The target is a bacterial four helix bundle protein.

Target sequence: MAKFRFQDLLIWQRAVIVGNKLIDISEKLEEIKKFRFAEQLRGAALSVSNNIAEGSGSNSNPDFRRFLNFAHRSIFENANILLVLNLRTLVSDRDLADLLEELDVLARMISNFSKSLK

Starting nanobody, numbered sequentially along its chain: EVQLVESGGGVVQPGGSLRLSCAASGFLFKLYNMYWYRQAAGIERELIASILLNGSTKYVDSVKGRFTISRDNSENTMYLQMNSLRAEDTGLYYCASKSGIFMLLGGDDELYWGQGTLVTVSS

The predicted pose of the binder on its target:
Amino acid sequence: MAKFRFQDLLIWQRAVIVGNKLIDISEKLEEIKKFRFAEQLRGAALSVSNNIAEGSGSNSNPDFRRFLNFAHRSIFENANILLVLNLRTLVSDRDLADLLEELDVLARMISNFSKSLK
Amino acid sequence: EVQLVESGGGVVQPGGSLRLSCAASGFLFKLYNMYWYRQAAGIERELIASILLNGSTKYVDSVKGRFTISRDNSENTMYLQMNSLRAEDTGLYYCASKSGIFMLLGGDDELYWGQGTLVTVSS
Repeated sequence: MAKFRFQDLLIWQRAVIVGNKLIDISEKLEEIKKFRFAEQLRGAALSVSNNIAEGSGSNSNPDFRRFLNFAHRSIFENANILLVLNLRTLVSDRDLADLLEELDVLARMISNFSKSLK
Repeated sequence: EVQLVESGGGVVQPGGSLRLSCAASGFLFKLYNMYWYRQAAGIERELIASILLNGSTKYVDSVKGRFTISRDNSENTMYLQMNSLRAEDTGLYYCASKSGIFMLLGGDDELYWGQGTLVTVSS
């Protein structure tokens, strides 16, 4: 069965896994009527894997690295949203820790992958 | 400035209990992994307990079931409850910390250390 080339990238696979966990939080926020927070988080969550996937379609490694930098920056956007939600007690300390650890690993993997491109 | 200040050490009889505290400042405590090490005379420091930023704990076999590590993120404090103390538990007990999210927080990938608190178990 054919699949997109970006699906073989570990950084994409991890971005989708953590992205789905972030989307689960956005759905809990909707349940308690925090619609604007939910929408912001969902967008930031999707942005990570979107940038990786879009970058994989690049004609050149410099262009791929540019999108990997956007994915990296989107990780910081997710971290910021989670910290704000935690300060407002909408995200537990446990969920914050778990998600930030996953985002941290992903940031390291994206950085290393980007450096490996010639 | 990162500071870790241990307290609660003292002299106790075998079978007794002590509760150690580590007050932390100068970093985002809830985002750091926290550790207890101990050092007996003439021996290298050994890791005895850890508590990760997500609350997950781990112990060396020699203290498992007797010691309980915990943290209170609202008080920026880590604890070690030591029960059923034995003579071999005698030593300096050190609090240590390391970022759990090094890439996002930046800085060095090194342990920060407290000065230690003395625990003496003797009859």

All structures, and all gains, losses and ties described here, are computed rather than measured.

## Trial 1

In the starting binder, the first baseline, L31 rests on target L100, L53 lies against target A97 and E101, and G100 grazes target E101 and D104. What does L31→D + L53→V + G100→A do?

Result: The combination is predicted to diminish binding sharply, and the baseline stays. No reliable bound structure emerges. A charge beside target L100, a shorter side chain at binder position 53 or crowding at the glycine could each contribute.

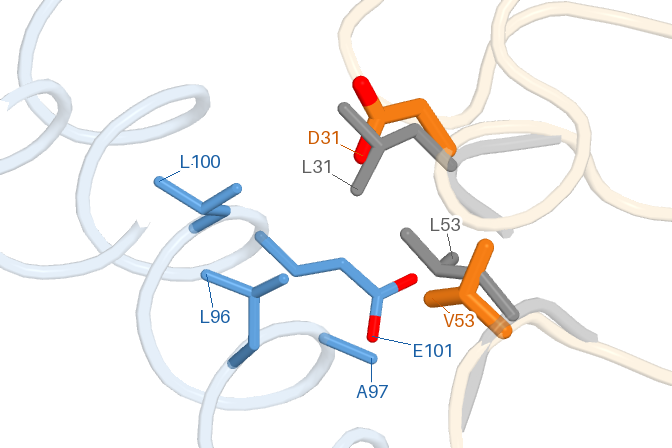
L31→D and L53→V overlaid on the baseline pose near target L96, A97, L100 and E101, with old side chains gray, new ones orange and target residues blue. Only one of the repeated predictions is pictured each time, with dashes for its possible hydrogen bonds; the text follows the consensus of the predictions, so the two can differ.

## Trial 2

Binder N54 hydrogen-bonds to target D98, while binder I101 sits against target L100, E101 and D104. How does N54→S + I101→H fare?

Result: This pair is predicted to diminish binding greatly and is dropped. Its placement on the target is uncertain. Serine may be too short to reach D98, and polar histidine may be a poor partner for L100.

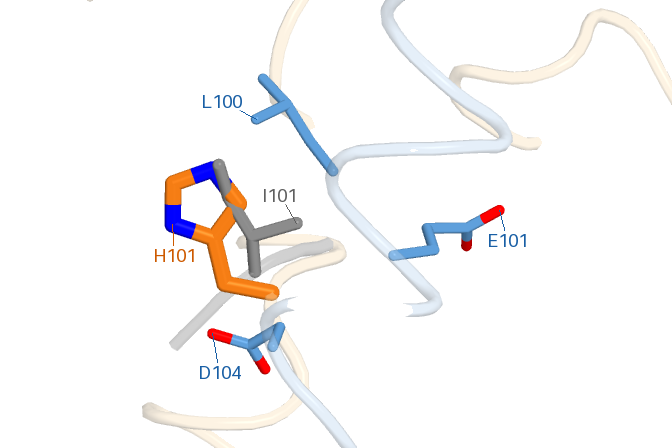
I101→H overlaid on the baseline pose beside target L100, E101 and D104.

## Trial 3

Binder G100 only brushes the target. Binder M103 leans on target D104 and R108, and its backbone hydrogen-bonds to D104. What follows from G100→R + M103→I?

Result: Binding is predicted to diminish steeply, with no dependable complex, so neither change is kept. Arginine may not fit in glycine's space despite the acidic neighbours, and isoleucine's branching may disturb the backbone bond.

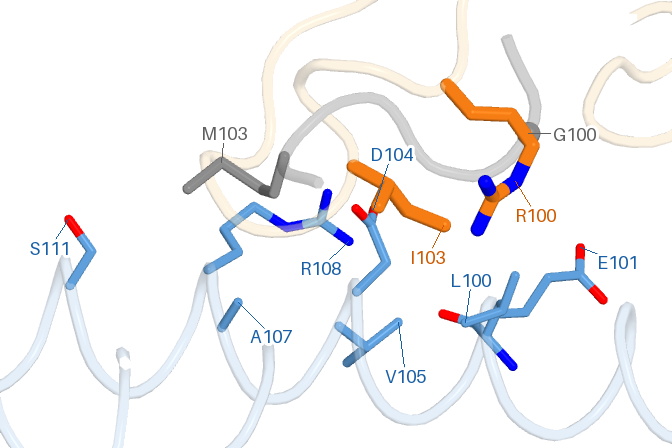
G100→R and M103→I superimposed on the baseline pose near target E101, D104, A107 and R108.

## Trial 4

Binder L31 meets target L100, and binder G100 skims target E101 and D104. What is the effect of L31→N + G100→A?

Result: The changes are predicted to diminish binding severely and are discarded. The binder cannot be placed reliably. Even an uncharged polar group may suit target L100 poorly, or the CDR3 loop may need glycine's small size and flexibility.

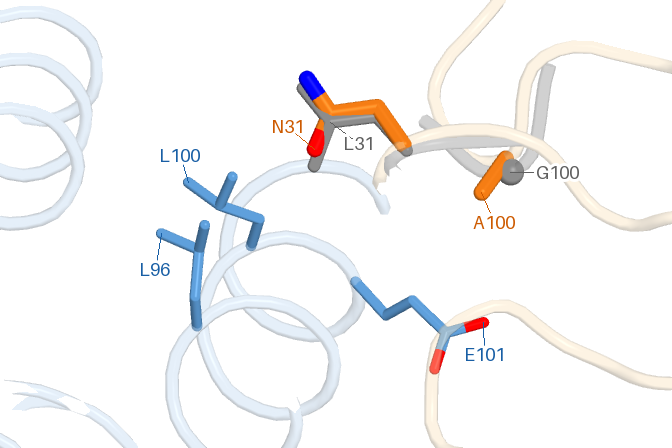
L31→N and G100→A overlaid on the baseline pose near target L96, L100 and E101.

## Trial 5

Binder L104 nestles against target F76, L103 and D104, with a backbone hydrogen bond to D104, while binder L31 touches target L100. What happens with L31→D + L104→W?

Result: The baseline stands, as the pair is predicted to diminish binding sharply and yields no trustworthy structure. Aspartate probably gives up a hydrophobic contact, and tryptophan may be too bulky for leucine's site.

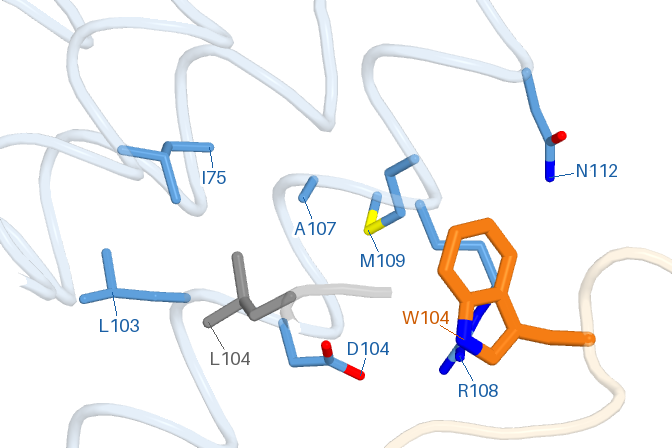
L104→W superimposed on the baseline pose near target I75, L103, D104 and A107.

## Trial 6

Binder L53 covers target A97 and E101, binder N54 bonds to target D98, and binder G100 lightly touches target E101 and D104. How does L53→D + N54→R + G100→R compare?

Result: Together these are predicted to diminish binding greatly, and none is retained. No clear binding arrangement appears. Target E101 might repel the aspartate, and either arginine might crowd the interface.

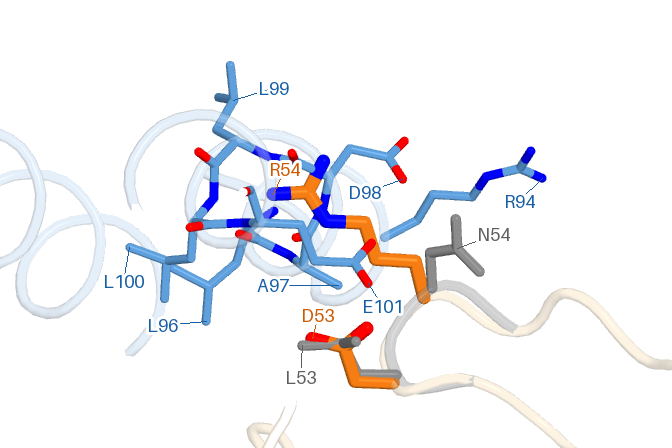
L53→D and N54→R overlaid on the baseline pose near target R94, A97, D98 and E101.

## Trial 7

Binder L53 contacts target A97 and E101, and binder M103 contacts target D104 and R108. What does L53→M + M103→F bring?

Result: The pair is predicted to boost binding and becomes the baseline. M53 keeps leucine's partners. F103 retains the backbone bond to target D104 and lies against target H72, A107, R108 and S111, although binder I101 loses touch with target E101. The ring's broader coverage plausibly explains the gain, but neither change is tested alone.

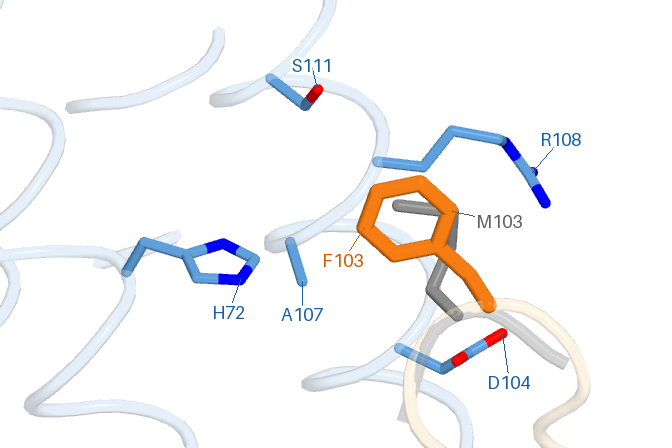
M103→F among target H72, D104, A107, R108 and S111.

## Trial 8

Binder L52 has no lasting contact with the target, and binder F102 only grazes target D104 and R108. What comes of L52→R + F102→P?

Result: These changes are predicted to diminish binding steeply and are set aside. There is no reliable complex, and the old contacts do not explain the loss. An indirect effect on the binder's loops is possible.

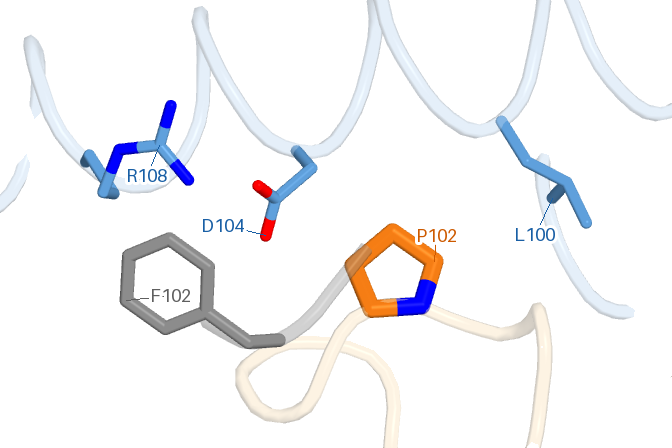
F102→P near target L100, D104 and R108.

## Trial 9

Binder M53 rests on target A97 and E101, whereas binder G107 has no consistent target partner. Where does M53→L + G107→A land?

Result: Binding is predicted to stay about level, so the baseline remains. L53 touches the same residues, and the new alanine makes no steady contact. Binder I101 regains target E101 and binder F102 adds a backbone bond to target D104, while binder L31 loses a contact with target L96. The tie suggests that F103 mattered more than M53 in trial 7.

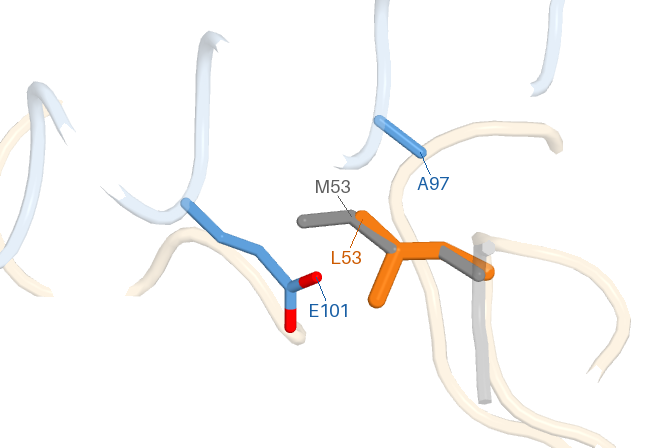
M53→L beside target A97 and E101.

## Trial 10

Binder F102 skims target D104 and R108, and binder F103 spreads across target H72, A107, R108 and S111. What happens when F102→Y + F103→Y adds a hydroxyl to each ring?

Result: The double change is predicted to boost binding and is carried forward. Y102 hydrogen-bonds to target R108. Y103 hydrogen-bonds to target H72 and S111, keeping most of its packing and the backbone bond to D104. The added polar contacts probably help, though each tyrosine's share is unknown.

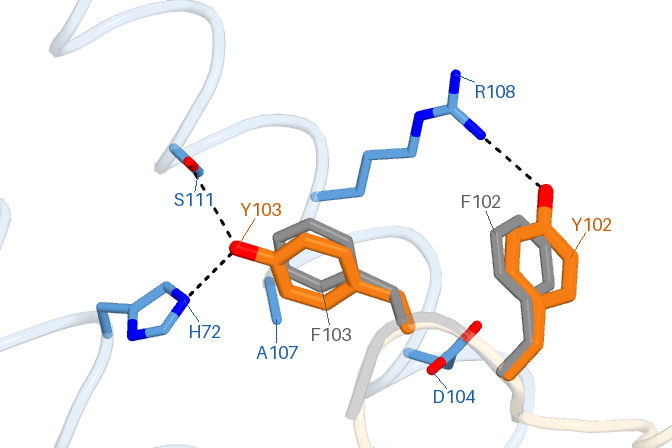
F102→Y and F103→Y with target H72, D104, A107, R108 and S111.

## Trial 11

Binder M53 lies on target A97 and E101, and binder Y103 bonds to target H72 and S111. How does M53→L + Y103→F perform?

Result: It is predicted to diminish binding, so the baseline holds. L53 keeps the same partners, and F103 touches target A107, R108 and S111 but lacks tyrosine's side-chain hydrogen bonds. In this loop, that loss may outweigh the contacts gained by binder I101 with target E101 and by binder L104 with target I75 and A107.

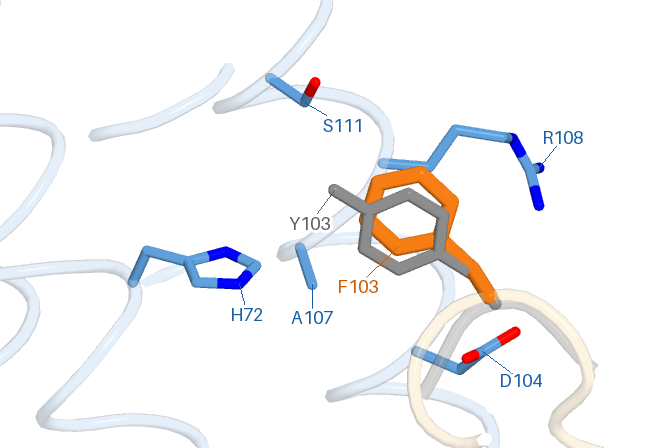
Y103→F near target H72, D104, A107, R108 and S111.

## Trial 12

Binder Y102 hydrogen-bonds to target R108, while binder L52 lacks a regular target partner. What does L52→R + Y102→P do?

Result: Binding is predicted to diminish severely, without a dependable structure, and the variant is dropped. Losing the R108 bond is unlikely to be the whole cause, since trial 8 fares similarly with no such bond to lose. Neither trial separates arginine from proline.

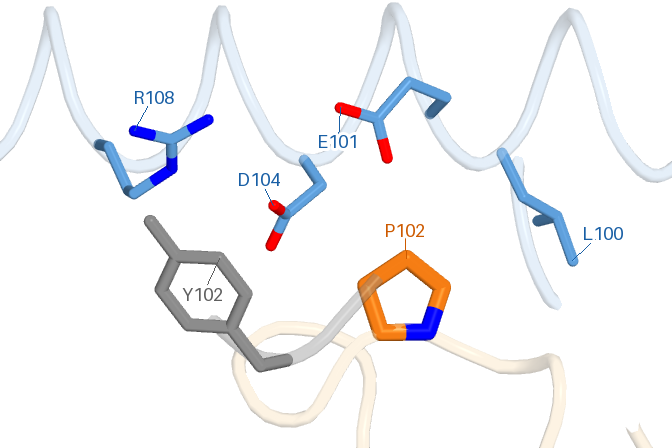
Y102→P near target L100, E101, D104 and R108.

## Trial 13

Binder G100 brushes target E101 and D104, binder I101 presses on target L100 and D104, and binder Y103 bonds to target H72 and S111. What follows from G100→Y + I101→Y + Y103→W?

Result: The trio is predicted to diminish binding sharply and is not kept. Its position on the target is unresolved. Three larger side chains may overfill the space between CDR3 and the target helix.

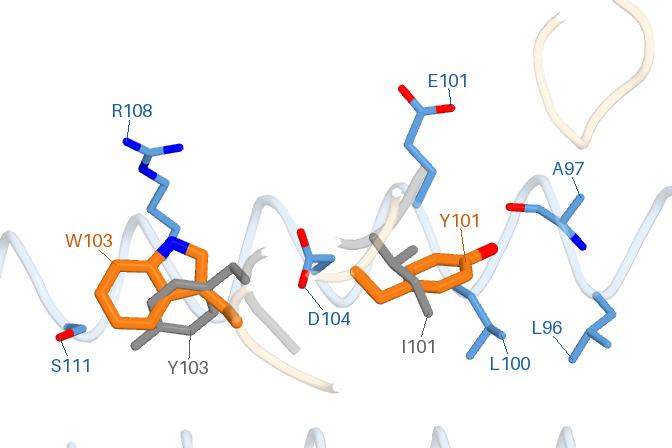
I101→Y and Y103→W near target L100, E101, D104, R108 and S111.

## Trial 14

Binder Y102 bonds to target R108, binder Y103 bonds to target H72 and S111, and binder G107 makes no stable contact. How does Y102→P + Y103→F + G107→A fare?

Result: This set is predicted to boost binding and becomes the baseline. P102 just grazes target D104, and the new alanine has no steady partner. F103 lies against target H72, A107, R108 and S111, keeping its backbone bond to D104.

With the tyrosine hydrogen bonds gone, contacts do not explain the gain. Proline may stiffen CDR3 in a suitable shape, perhaps helped by alanine. Its acceptance here also points to L52→R as the likelier problem in trials 8 and 12.

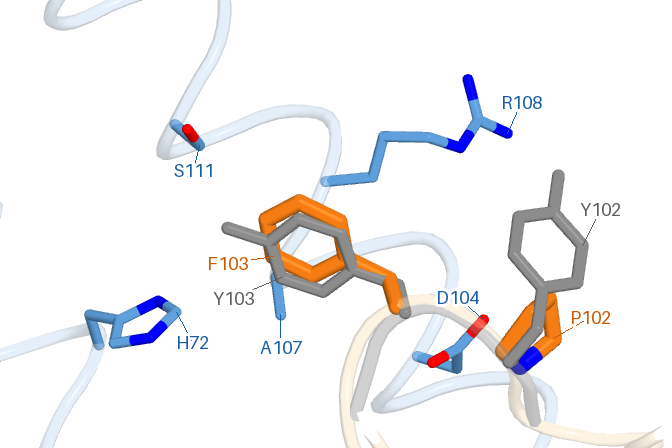
Y102→P and Y103→F with target H72, D104, A107, R108 and S111.

## Trial 15

Binder N54 hydrogen-bonds to target D98, and binder I101 sits on target L100 and D104. What is the effect of N54→R + I101→Y?

Result: The pair is predicted to diminish binding greatly, leaving the baseline in place. R54 forms salt bridges with target D98 and E101. Y101 bonds to the backbone of target A97 and touches A97, L100, E101 and D104. However, binder M53 loses target A97 and E101, and binder N73 loses its hydrogen bond to target D93. The larger residues may make their contacts by displacing others.

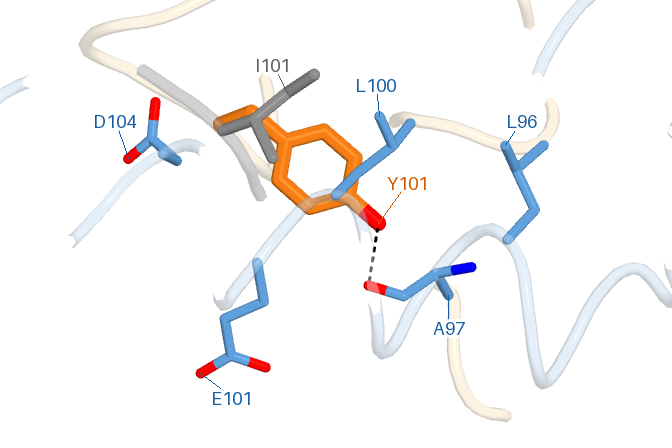
I101→Y among target L96, A97, L100, E101 and D104.

## What the predictions favor

The best design comes from trial 14. Relative to the start it carries L53→M + F102→P + M103→F + G107→A, which together are predicted to boost binding greatly, and its interface is modelled with confidence.

Final sequence: EVQLVESGGGVVQPGGSLRLSCAASGFLFKLYNMYWYRQAAGIERELIASILMNGSTKYVDSVKGRFTISRDNSENTMYLQMNSLRAEDTGLYYCASKSGIPFLLGADDELYWGQGTLVTVSS

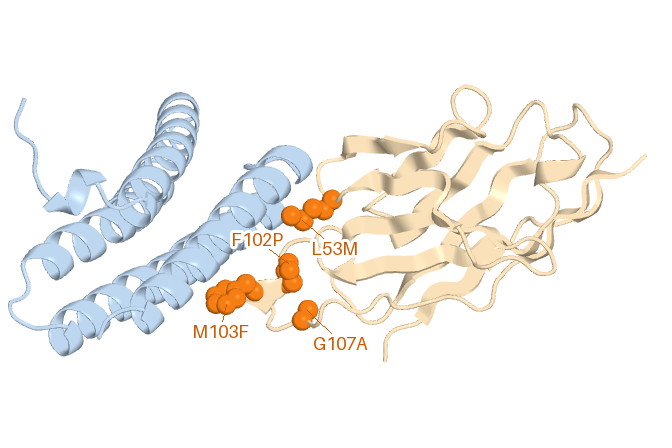
The final complex, with the target pale blue, the binder pale orange and side chains that differ from the start as orange spheres.

The predictions favor a binder that lays hydrophobic side chains along the target's helices: L31 and I101 on target L100, methionine or leucine at 53 on target A97 and E101, and L104 on target F76 and L103. Binder position 103 suits phenylalanine or tyrosine against target H72, A107, R108 and S111, with P102 beside F103 in the best variant.

Polar contacts complete the interface. The backbone at binder positions 103 and 104 bonds to target D104, and binder N54 to target D98. Binder K30 and N73, never varied, engage target D93, with K30 also bonding to target N86.

The predictions disfavor variants with polar residues at binder position 31, arginine at 52, valine or aspartate at 53, tryptophan at 103 or 104, or any tested replacement of N54, G100 or I101. Each appears only alongside other changes, so individual blame is uncertain, but the pattern favors preserving the existing fit over adding bulk or charge to make more contacts.